The target is a DUF469 domain-containing protein from Pseudomonadota.

Target sequence: MAKNRSRRLRKKMHIDEFQELGFSVAWRFPEGTSEEQVDKTVDDFINDVIEPNKLAFDGSGYLAWEGLICMQEIGKCTEEHQAIVRKWLEEHKLEEVRTSELFDVWWD

Starting antibody Fv, with each chain numbered sequentially (H: marks heavy-chain residues, L: light-chain residues, and target residues take no prefix): VH: QVQLVQSGAEVKKPGASVKVSCKASGYRLFRHYIHWVRQAPGQGLEWMGYISPRLEIIKYNEKFKGKATMTSDTSASTAYMELSSLRSDDTAVYYCARNKSPTHGLDYWGQGTTVTVSS VL: DIVMTQSPSTLSASVGDRVTITCKASQSVRSVLAWYQQKPGKAPKLLISDASTLQSGVPSRFSGSGSGTEFTLTISSLQPDDFATYFCQQYLEEPYTFGQGTKLEIK

Here is the predicted structure of the unmutated complex.
């Protein structure tokens, strides 16, 4: 049974239609990958996957990488976003590719 | 007010097992990596591995595969390390520690758990 | 495994001295190096990440430098609270490895 809550309260609390769902991603570059190649691959990831899907990526790494993916605007990442991200990373020969379950970026 | 609190000291006989706990507070355990580091008496520090509950990653230093088993219970905000088939040279202080990402050092440490293995 | 070698193993110094501790890696670790301080009976405390980035709350008399295979930790004016053992750690490649430690003692 849905709770009867005002739209203003739901927006302030980031719940229901104002919930923001994201996920974490991790991968590893092969041993010996240069900094230049790392930078190029990450740029390609942003241009090929993140921007076209209206996602945002906040990540860092040297060889092992980890980051958070969420929507550019208030919204919910989906299982399809997880799949697109995993596929691209695996197609680019990145190792140990993992994505987390979707989680609430405000409350988790 | 990030804090990692470990279980108390243990005295064990050779061949036994021990499970060390590391309870996190002041942050959500599942968001960060938990590493385990040991320090034998009078010795330096040795990295044993890490666990990332959010990403479901467990990585072991090959030296400790088969000896150490790392787990977590995110609902209890607790990471665990179990050492099996204890020998006298497993006597050490065992630390849990966290980092936020692969680009950061271990910024918070538990107080350490002394495991003593003696016959 | 990347071997991290610290020098000196033991260093005696007086309050107010400038102290330098060196860490050498068996192969390049780029700038992916941390420094820790450990006092007897206590857990290590992070001082520096990424060779030179000072951890929040660490006194500015601590600084780090270096890249590739050679790194230094410098304490510009030694204080009584700084007598401890110091460790470097590379975290570029697994297994992550620590130096053997440098004990800084009061003269």
């Amino acid at each position: 049974m849905a709770k009867n809550r005002s739209r203003r309260l739901r927006k302030k609390m980031h719940i229901d239609e104002f919930q923001e769902l994201g996920f974490s991603v991790a991968w590893r570059f092969p041993e010996g990958t240069s900094e230049e190649q790392v930078d190029k691959t990450v740029d390609d990831f942003i241009n090929d996957v993140i921007e076209p899907n209206k996602l945002a990526f906040d990540g860092s790494g040297y060889l092992a990488w980890e980051g958070l993916i969420c929507m550019q605007e208030i919204g919910k990442c989906t299982e399809e976003h997880q799949a697109i991200v995993r596929k691209w990373l695996e197609e680019h020969k990145l190792e140990e590719v993992r994505t987390s379950e979707l989680f609430d970026v405000w409350w988790d | 007010q990030v804090q990692l609190v470990q279980s108390g000291a243990e005295v064990k006989k050779p061949g036994a097992s021990v499970k060390v706990s590391c309870k996190a507070s002041g942050y959500r355990l599942f968001r960060h990596y938990i590493h385990w580091v040991r320090q034998a008496p009078g010795q330096g520090l040795e990295w044993m591995g890490y666990i990332s509950p959010r990403l479901e990653i467990i990585k072991y230093n090959e030296k400790f595969k088969g000896k150490a088993t790392m787990t977590s219970d995110t609902s209890a905000s607790t990471a665990y390390m179990e050492l099996s088939s204890l020998r006298s040279d497993d006597t050490a202080v065992y630390y849990c520690a966290r980092n936020k990402s692969p680009t950061h050092g271990l910024d918070y440490w538990g107080q350490g758990t002394t495991v003593t293995v003696s016959s | 495994d990347i071997v991290m070698t610290q020098s000196p193993s033991t260093l005696s110094a007086s309050v107010g001295d400038r102290v330098t501790i060196t860490c050498k890696a068996s192969q390049s670790v780029r700038s992916v190096l941390a420094w820790y301080q450990q006092k007897p009976g206590k857990a290590p405390k992070l001082l520096i990440s990424d060779a030179s980035t000072l951890q929040s709350g660490v006194p500015s008399r601590f600084s780090g430098s270096g890249s590739g295979t050679e790194f230094t930790l410098t304490i510009s004016s030694l204080q009584p609270d700084d007598f401890a053992t110091y460790f470097c750690q590379q975290y570029l490649e697994e297994p992550y490895t620590f130096g053997q430690g440098t004990k800084l003692e009061i003269k």

The structures and binding effects described here may be plausible, but all are computed rather than measured.

## Round 1: H:L55Q

Problem: Does H:L55Q raise, lower or preserve predicted binding to the target?

Solution: It lowers it sharply. In the starting design, our first template, H:Leu55 of CDR-H2 nestles against Ser24, Val25, Ala26, Glu66, Arg98 and Thr99. With glutamine, the antibody cannot be placed on the target with confidence. A polar amide probably pays too much to shed its water in this snug site, so leucine stays.

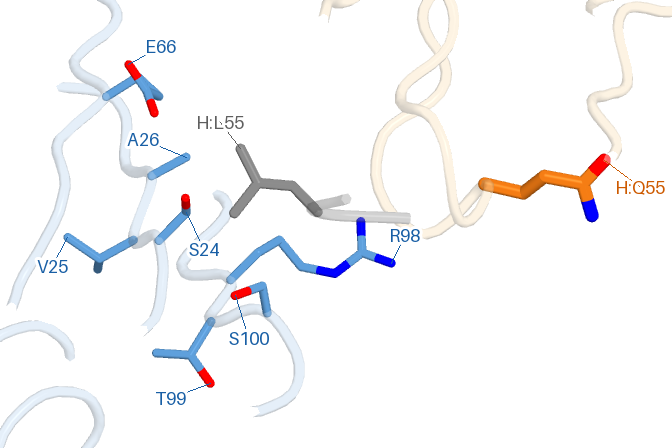
H:L55Q laid onto the template's pose, with the old side chain gray, the new one orange, and target residues including Val25, Ala26 and Arg98 blue. These views use one predicted model apiece and draw its polar contacts as dashes; the description keeps to bonds found in a majority of the models.

## Round 2: H:R31Y

Problem: Would H:R31Y likely compromise the antibody's hold on the target?

Solution: Yes, the predicted hold is far weaker. H:Arg31 in CDR-H1 rests against Asp108 and hydrogen-bonds to its backbone, while the tyrosine variant has no reliable pose. A flexible, positive side chain seems to suit the target's acidic tail better than a neutral ring.

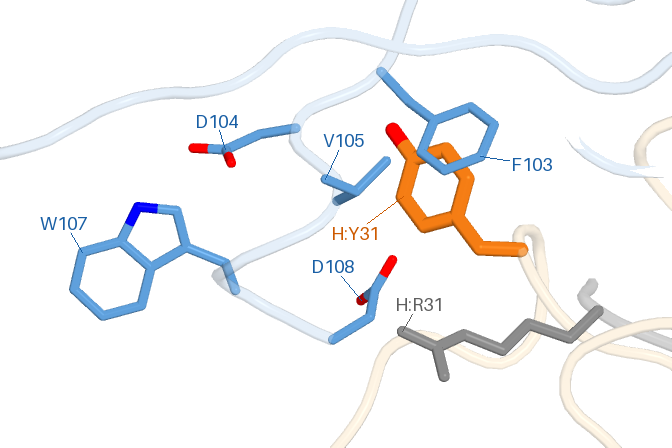
H:R31Y beside the target's Phe103, Trp107 and Asp108.

## Round 3: L:E94W

Problem: Is L:E94W a gain-of-affinity substitution?

Solution: No, it reduces predicted affinity. L:Glu94 in CDR-L3 forms a salt bridge with the target's Arg28. Tryptophan lies against both Arg28 and Glu96 but has no charge to offer. Elsewhere, H:Phe30 picks up Phe103 and H:Leu55 lets go of Arg98. The extra surface apparently cannot replace the ion pair.

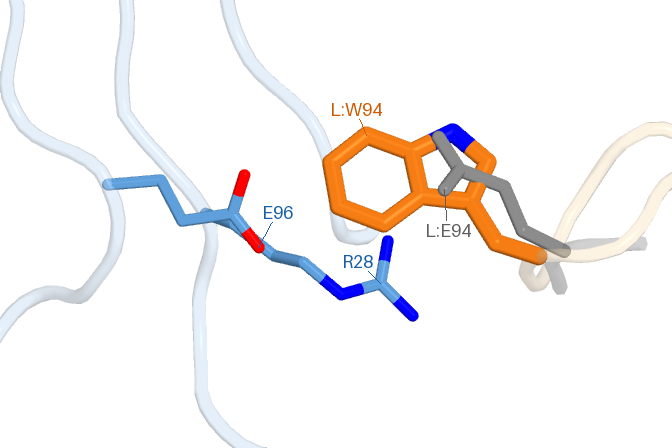
L:E94W with the target's Arg28 and Glu96.

## Round 4: H:T103N

Problem: Would the H:T103N variant hurt the antibody's grip?

Solution: No, binding is expected to hold about steady. H:Thr103 in CDR-H3 sits against Ser60, Gly61 and Tyr62. Asparagine, also small and polar, still touches the last two and hydrogen-bonds to Ser60. The trade looks even, and the template keeps threonine.

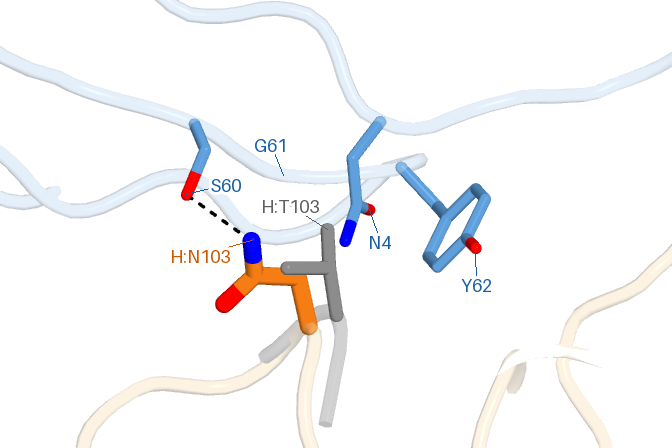
H:T103N near the target's Ser60, Gly61 and Tyr62.

## Round 5: L:Y91F

Problem: Does L:Y91F raise, lower or preserve binding?

Solution: It lowers predicted binding. L:Tyr91 in CDR-L3 only grazes Tyr62, yet removing its hydroxyl leaves the pose uncertain. So faint a contact does not explain the loss, although the hydroxyl may help organize the antibody's own loops.

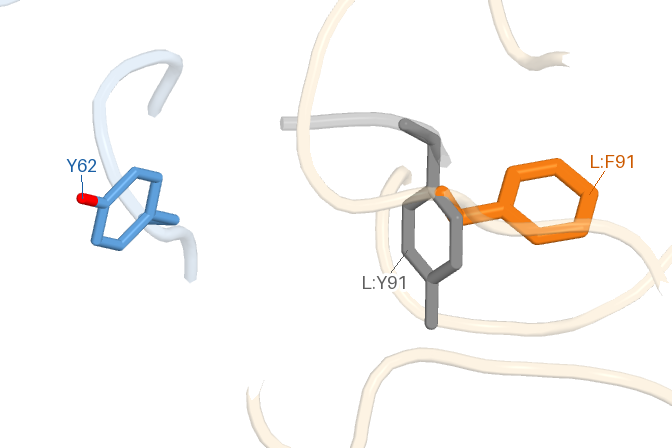
L:Y91F next to the target's Tyr62.

## Round 6: H:I57L

Problem: Is H:I57L likely to compromise the hold on the target?

Solution: Yes, the modelled hold loosens. Both isomers touch Arg98 from CDR-H2, but with leucine the nearby H:Leu55 loses its own contact with Arg98, while L:Leu92 gains one with Tyr62. Moving the side chain's branch point may disturb the fit around Arg98.

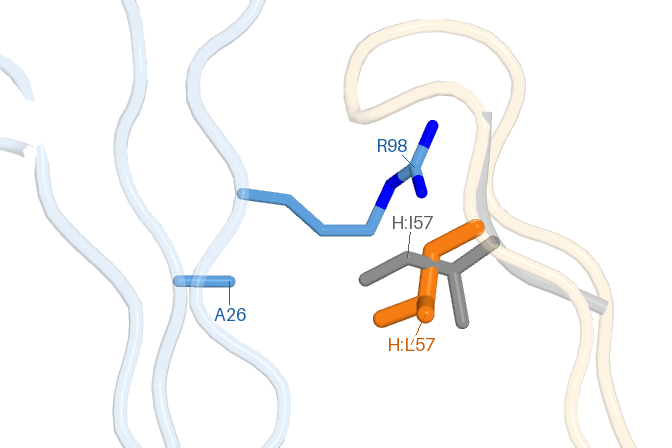
H:I57L with the target's Ala26 and Arg98.

## Round 7: H:R54K

Problem: Does H:R54K bring a gain in affinity?

Solution: No, computed affinity falls steeply. H:Arg54 in CDR-H2 hydrogen-bonds to Ser24 and leans on Ser100 and Phe103. Lysine preserves the charge, yet no convincing pose emerges. It may keep the cost of fitting in a long, charged side chain without arginine's compensating contacts.

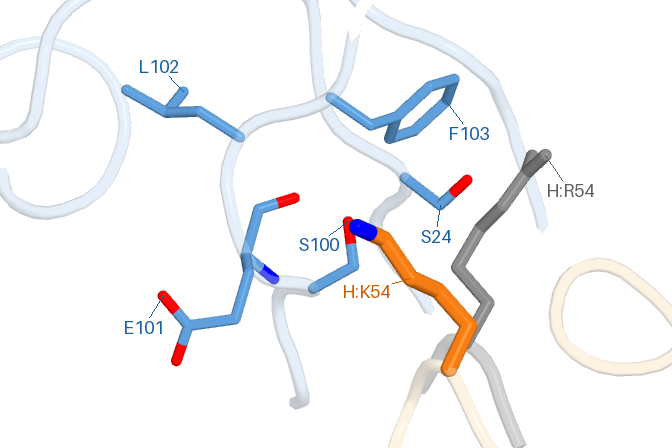
H:R54K laid onto the template's pose, near the target's Ser24, Ser100 and Phe103.

## Round 8: H:R54G

Problem: Would the H:R54G variant hurt the grip on the target?

Solution: No, it is predicted to improve it greatly. Glycine gives up arginine's contacts and merely brushes Ser100 and Glu101. However, CDR-H1 gains packing: H:Phe30 and H:Arg31 meet Phe103, and H:Arg28 meets Trp107. H:Arg31 loses its hydrogen bond to the Asp108 backbone, and L:Glu93 stops touching Glu31.

A long side chain here, whether arginine or lysine, probably obstructs the neighboring loop, and glycine may also ease the CDR-H2 turn. A residue can make contacts and still cost more than it contributes. This variant becomes the template.

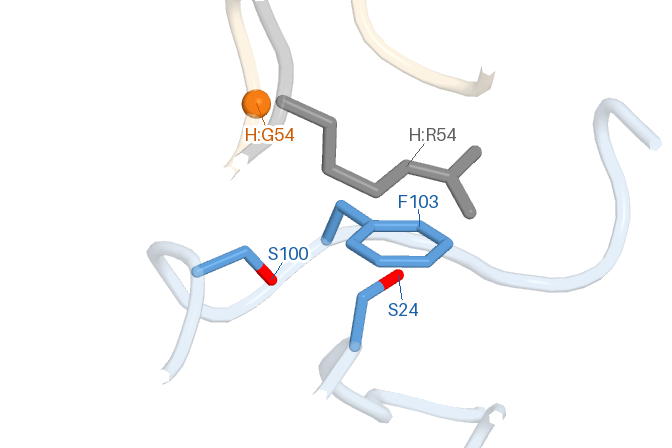
H:R54G with the target's Ser24, Ser100 and Phe103.

## Round 9: L:E93L

Problem: Is binding raised, lowered or preserved by L:E93L?

Solution: Predicted binding rises. L:Glu93 in CDR-L3 puts a negative charge close to another, Glu31. Leucine settles against that residue instead, plausibly turning repulsion into useful contact. Elsewhere, H:Phe30 gains a contact with Glu101 and H:Thr103 loses a hydrogen bond to Ser60. L:E93L joins H:R54G in the template.

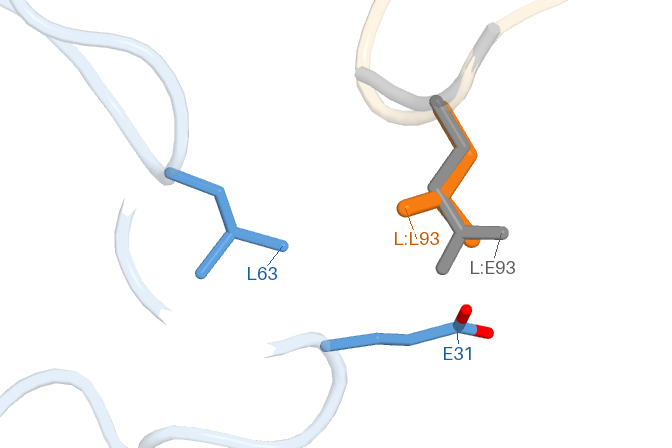
L:E93L beside the target's Glu31 and Leu63.

## Round 10: H:H32Y

Problem: Would H:H32Y likely compromise the antibody's hold?

Solution: Yes, and severely, by prediction. H:His32 in CDR-H1 has no consistent target contact, and tyrosine only skims Asp108. The larger changes are in CDR-H3: H:Pro102 loses Trp65 and Glu66, H:Ser101 trades its Ser60 hydrogen bond for contact with Glu66, and H:Thr103 bonds to Ser60 instead. The bigger ring may push that loop out of position.

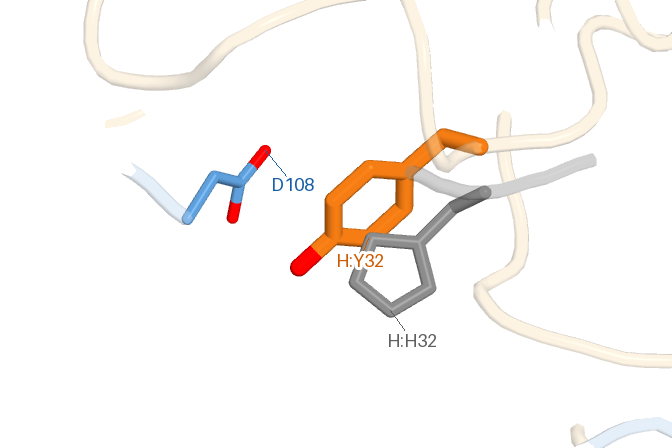
H:H32Y near the target's Asp108.

## Round 11: H:T103V

Problem: Is H:T103V a gain-of-affinity substitution?

Solution: No, predicted affinity is essentially unchanged. Valine has nearly threonine's shape and covers the same Ser60, Gly61 and Tyr62, though H:Pro102 loses touch with Ala64. Together with the asparagine result, this suggests that modest size matters more here than the hydroxyl. Threonine stays.

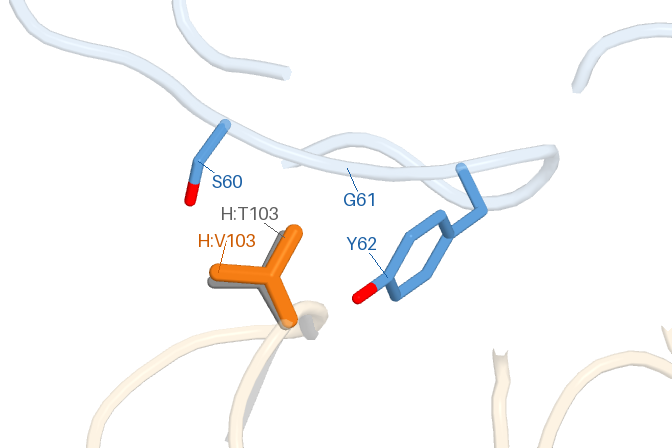
H:T103V with the target's Ser60, Gly61 and Tyr62.

## Round 12: H:S52N

Problem: Would the H:S52N variant hurt the antibody's grip?

Solution: No, the modelled grip improves. Neither serine nor asparagine makes a lasting target contact from this CDR-H2 position. The only contact changes are losses, H:Phe30 with Glu101 and H:Pro102 with Ala64, which leave the gain unexplained. Asparagine might support the loop's shape. The template takes on H:S52N.

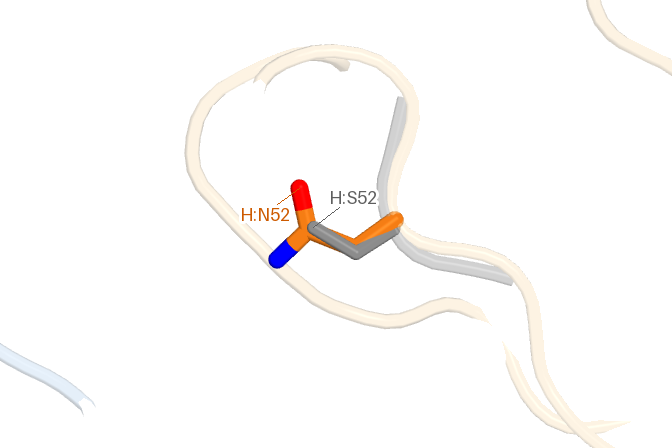
H:S52N, with no target residue close enough to draw.

## Round 13: H:R28G

Problem: Does H:R28G raise, lower or preserve binding?

Solution: It lowers computed binding. In the template, H:Arg28 of CDR-H1 hydrogen-bonds to the Asp104 backbone, lies against Trp107 and forms a salt bridge with Asp108. Glycine retains only a glancing contact with Asp108. Arginine's reach and charge both seem useful along this acidic, aromatic tail.

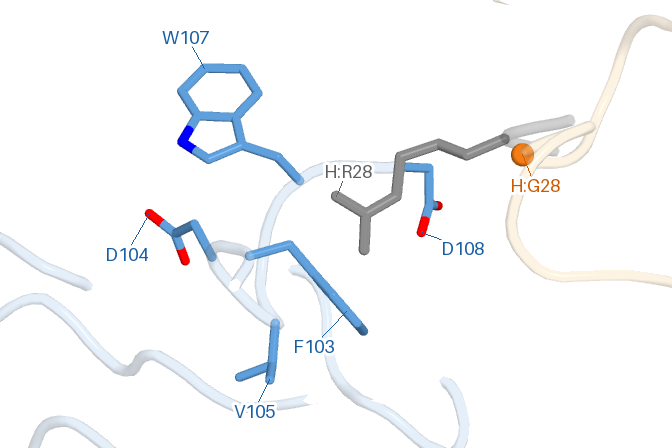
H:R28G beside the target's Asp104, Trp107 and Asp108.

## Round 14: L:E94Q

Problem: Is L:E94Q likely to compromise the hold on the target?

Solution: Yes, a large loss is predicted. Glutamine resembles glutamate in size but is neutral, so the salt bridge to the target's Arg28 disappears. The antibody adopts a different pose, in which L:Gln94 just reaches Asn4. Both neutral replacements do worse than glutamate, which points to charge, and tryptophan's packing may have cushioned its loss.

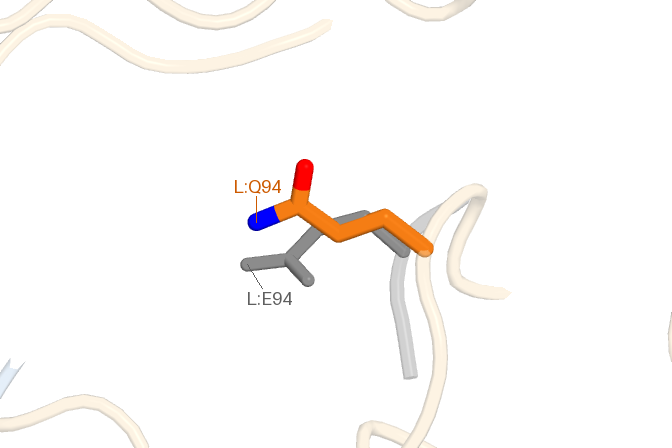
L:E94Q with the template laid onto the variant's pose and no target residue close enough to draw.

## Round 15: H:P102A

Problem: Does H:P102A bring a gain in affinity?

Solution: No, expected affinity stays about level. H:Pro102 in CDR-H3 rests on Trp65 and Glu66. Alanine keeps only Glu66 but adds a hydrogen bond to it through its backbone, which has the NH that proline lacks. That may offset losing Trp65 and the Ser60 contacts of H:Ser101 and H:Thr103. The template keeps proline.

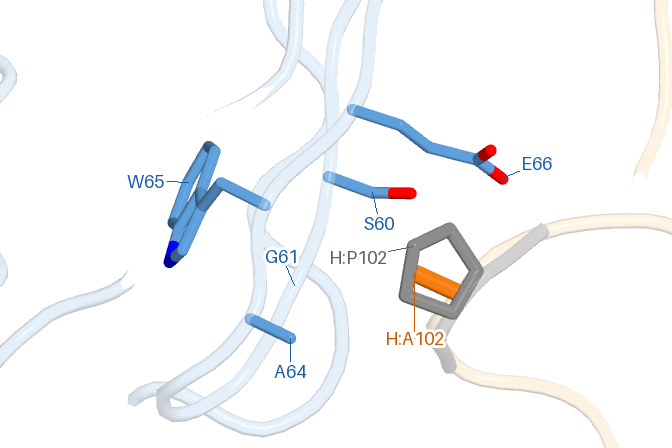
H:P102A near the target's Ser60, Trp65 and Glu66.

## Round 16: L:Y91F

Problem: Would L:Y91F hurt the grip of the current template?

Solution: Yes, predicted binding weakens, as it does in the starting design. The faint contact with Tyr62 fades, and H:Ser101 loses its hydrogen bond to Ser60. This fits an indirect role for the tyrosine hydroxyl, perhaps in positioning CDR-H3.

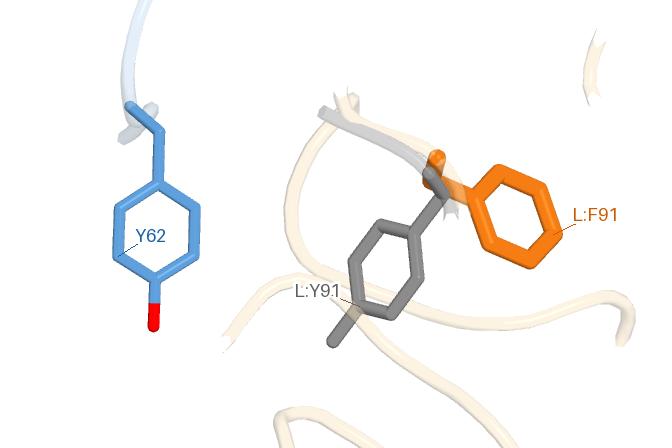
L:Y91F with the target's Tyr62.

## Round 17: H:P102T

Problem: Is binding raised, lowered or preserved by H:P102T?

Solution: Predicted binding drops. Like alanine, threonine touches Glu66 and makes a backbone hydrogen bond to it, while the Trp65 contact and the bond from H:Ser101 to Ser60 are lost. It also hydrogen-bonds to the backbones of Ser60 and Ala64, so contacts alone do not explain why it fares worse. Fitting a branched, polar side chain here may cost more than those bonds return. Proline stays.

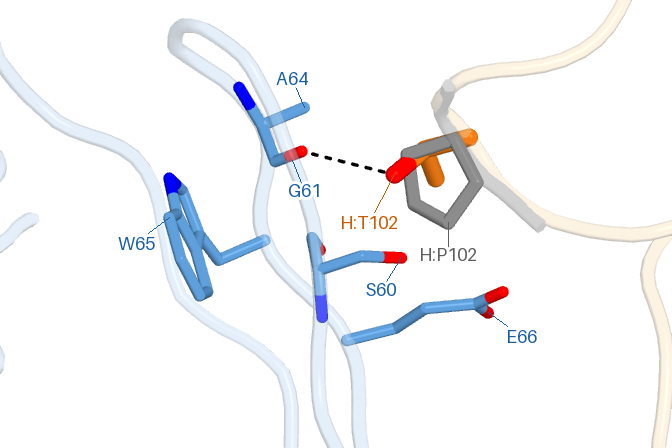
H:P102T among the target's Ser60, Ala64, Trp65 and Glu66.

## The resulting design

The best design in the series is H:S52N/H:R54G/L:E93L. It is predicted to bind far better than the start, and its interface is modelled with confidence.

Final sequence: VH: QVQLVQSGAEVKKPGASVKVSCKASGYRLFRHYIHWVRQAPGQGLEWMGYINPGLEIIKYNEKFKGKATMTSDTSASTAYMELSSLRSDDTAVYYCARNKSPTHGLDYWGQGTTVTVSS VL: DIVMTQSPSTLSASVGDRVTITCKASQSVRSVLAWYQQKPGKAPKLLISDASTLQSGVPSRFSGSGSGTEFTLTISSLQPDDFATYFCQQYLLEPYTFGQGTKLEIK

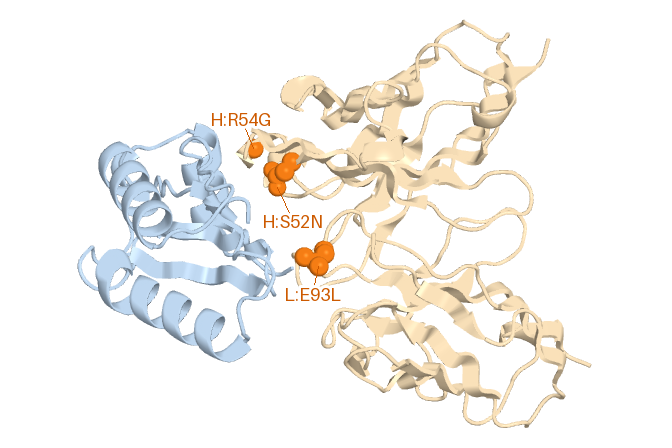
The whole final complex, with the target pale blue, the antibody pale orange and the side chains that differ from the start as orange spheres.

## What this target wants

The predictions favor matched charges. H:Arg28 and H:Arg31 pair with Asp108 on the acidic tail, H:Arg31 also pairs with Glu66, and H:Lys59 meets Glu96. The target's Arg28 calls for the negative charge of L:Glu94, whereas beside Glu31 the neutral L:Leu93 is preferred to glutamate.

They also favor well-fitted hydrophobic side chains: H:Leu55 against the Ser24 to Ala26 strand, and H:Ile57 on Arg98. H:Phe30 on Phe103, L:Val32 on Tyr62 and L:Leu92 on Leu63 add packing, though no round varies them. In CDR-H3, compact residues serve, with proline or alanine at H:102 and threonine, valine or asparagine at H:103.

Residues with little direct contact count too, and the models prefer H:Gly54, H:Asn52, H:His32 and L:Tyr91. They argue against a long, positive side chain at H:54, glutamine at H:55, tyrosine at H:31 or H:32, threonine at H:102, and removing the charge from H:28 or L:94.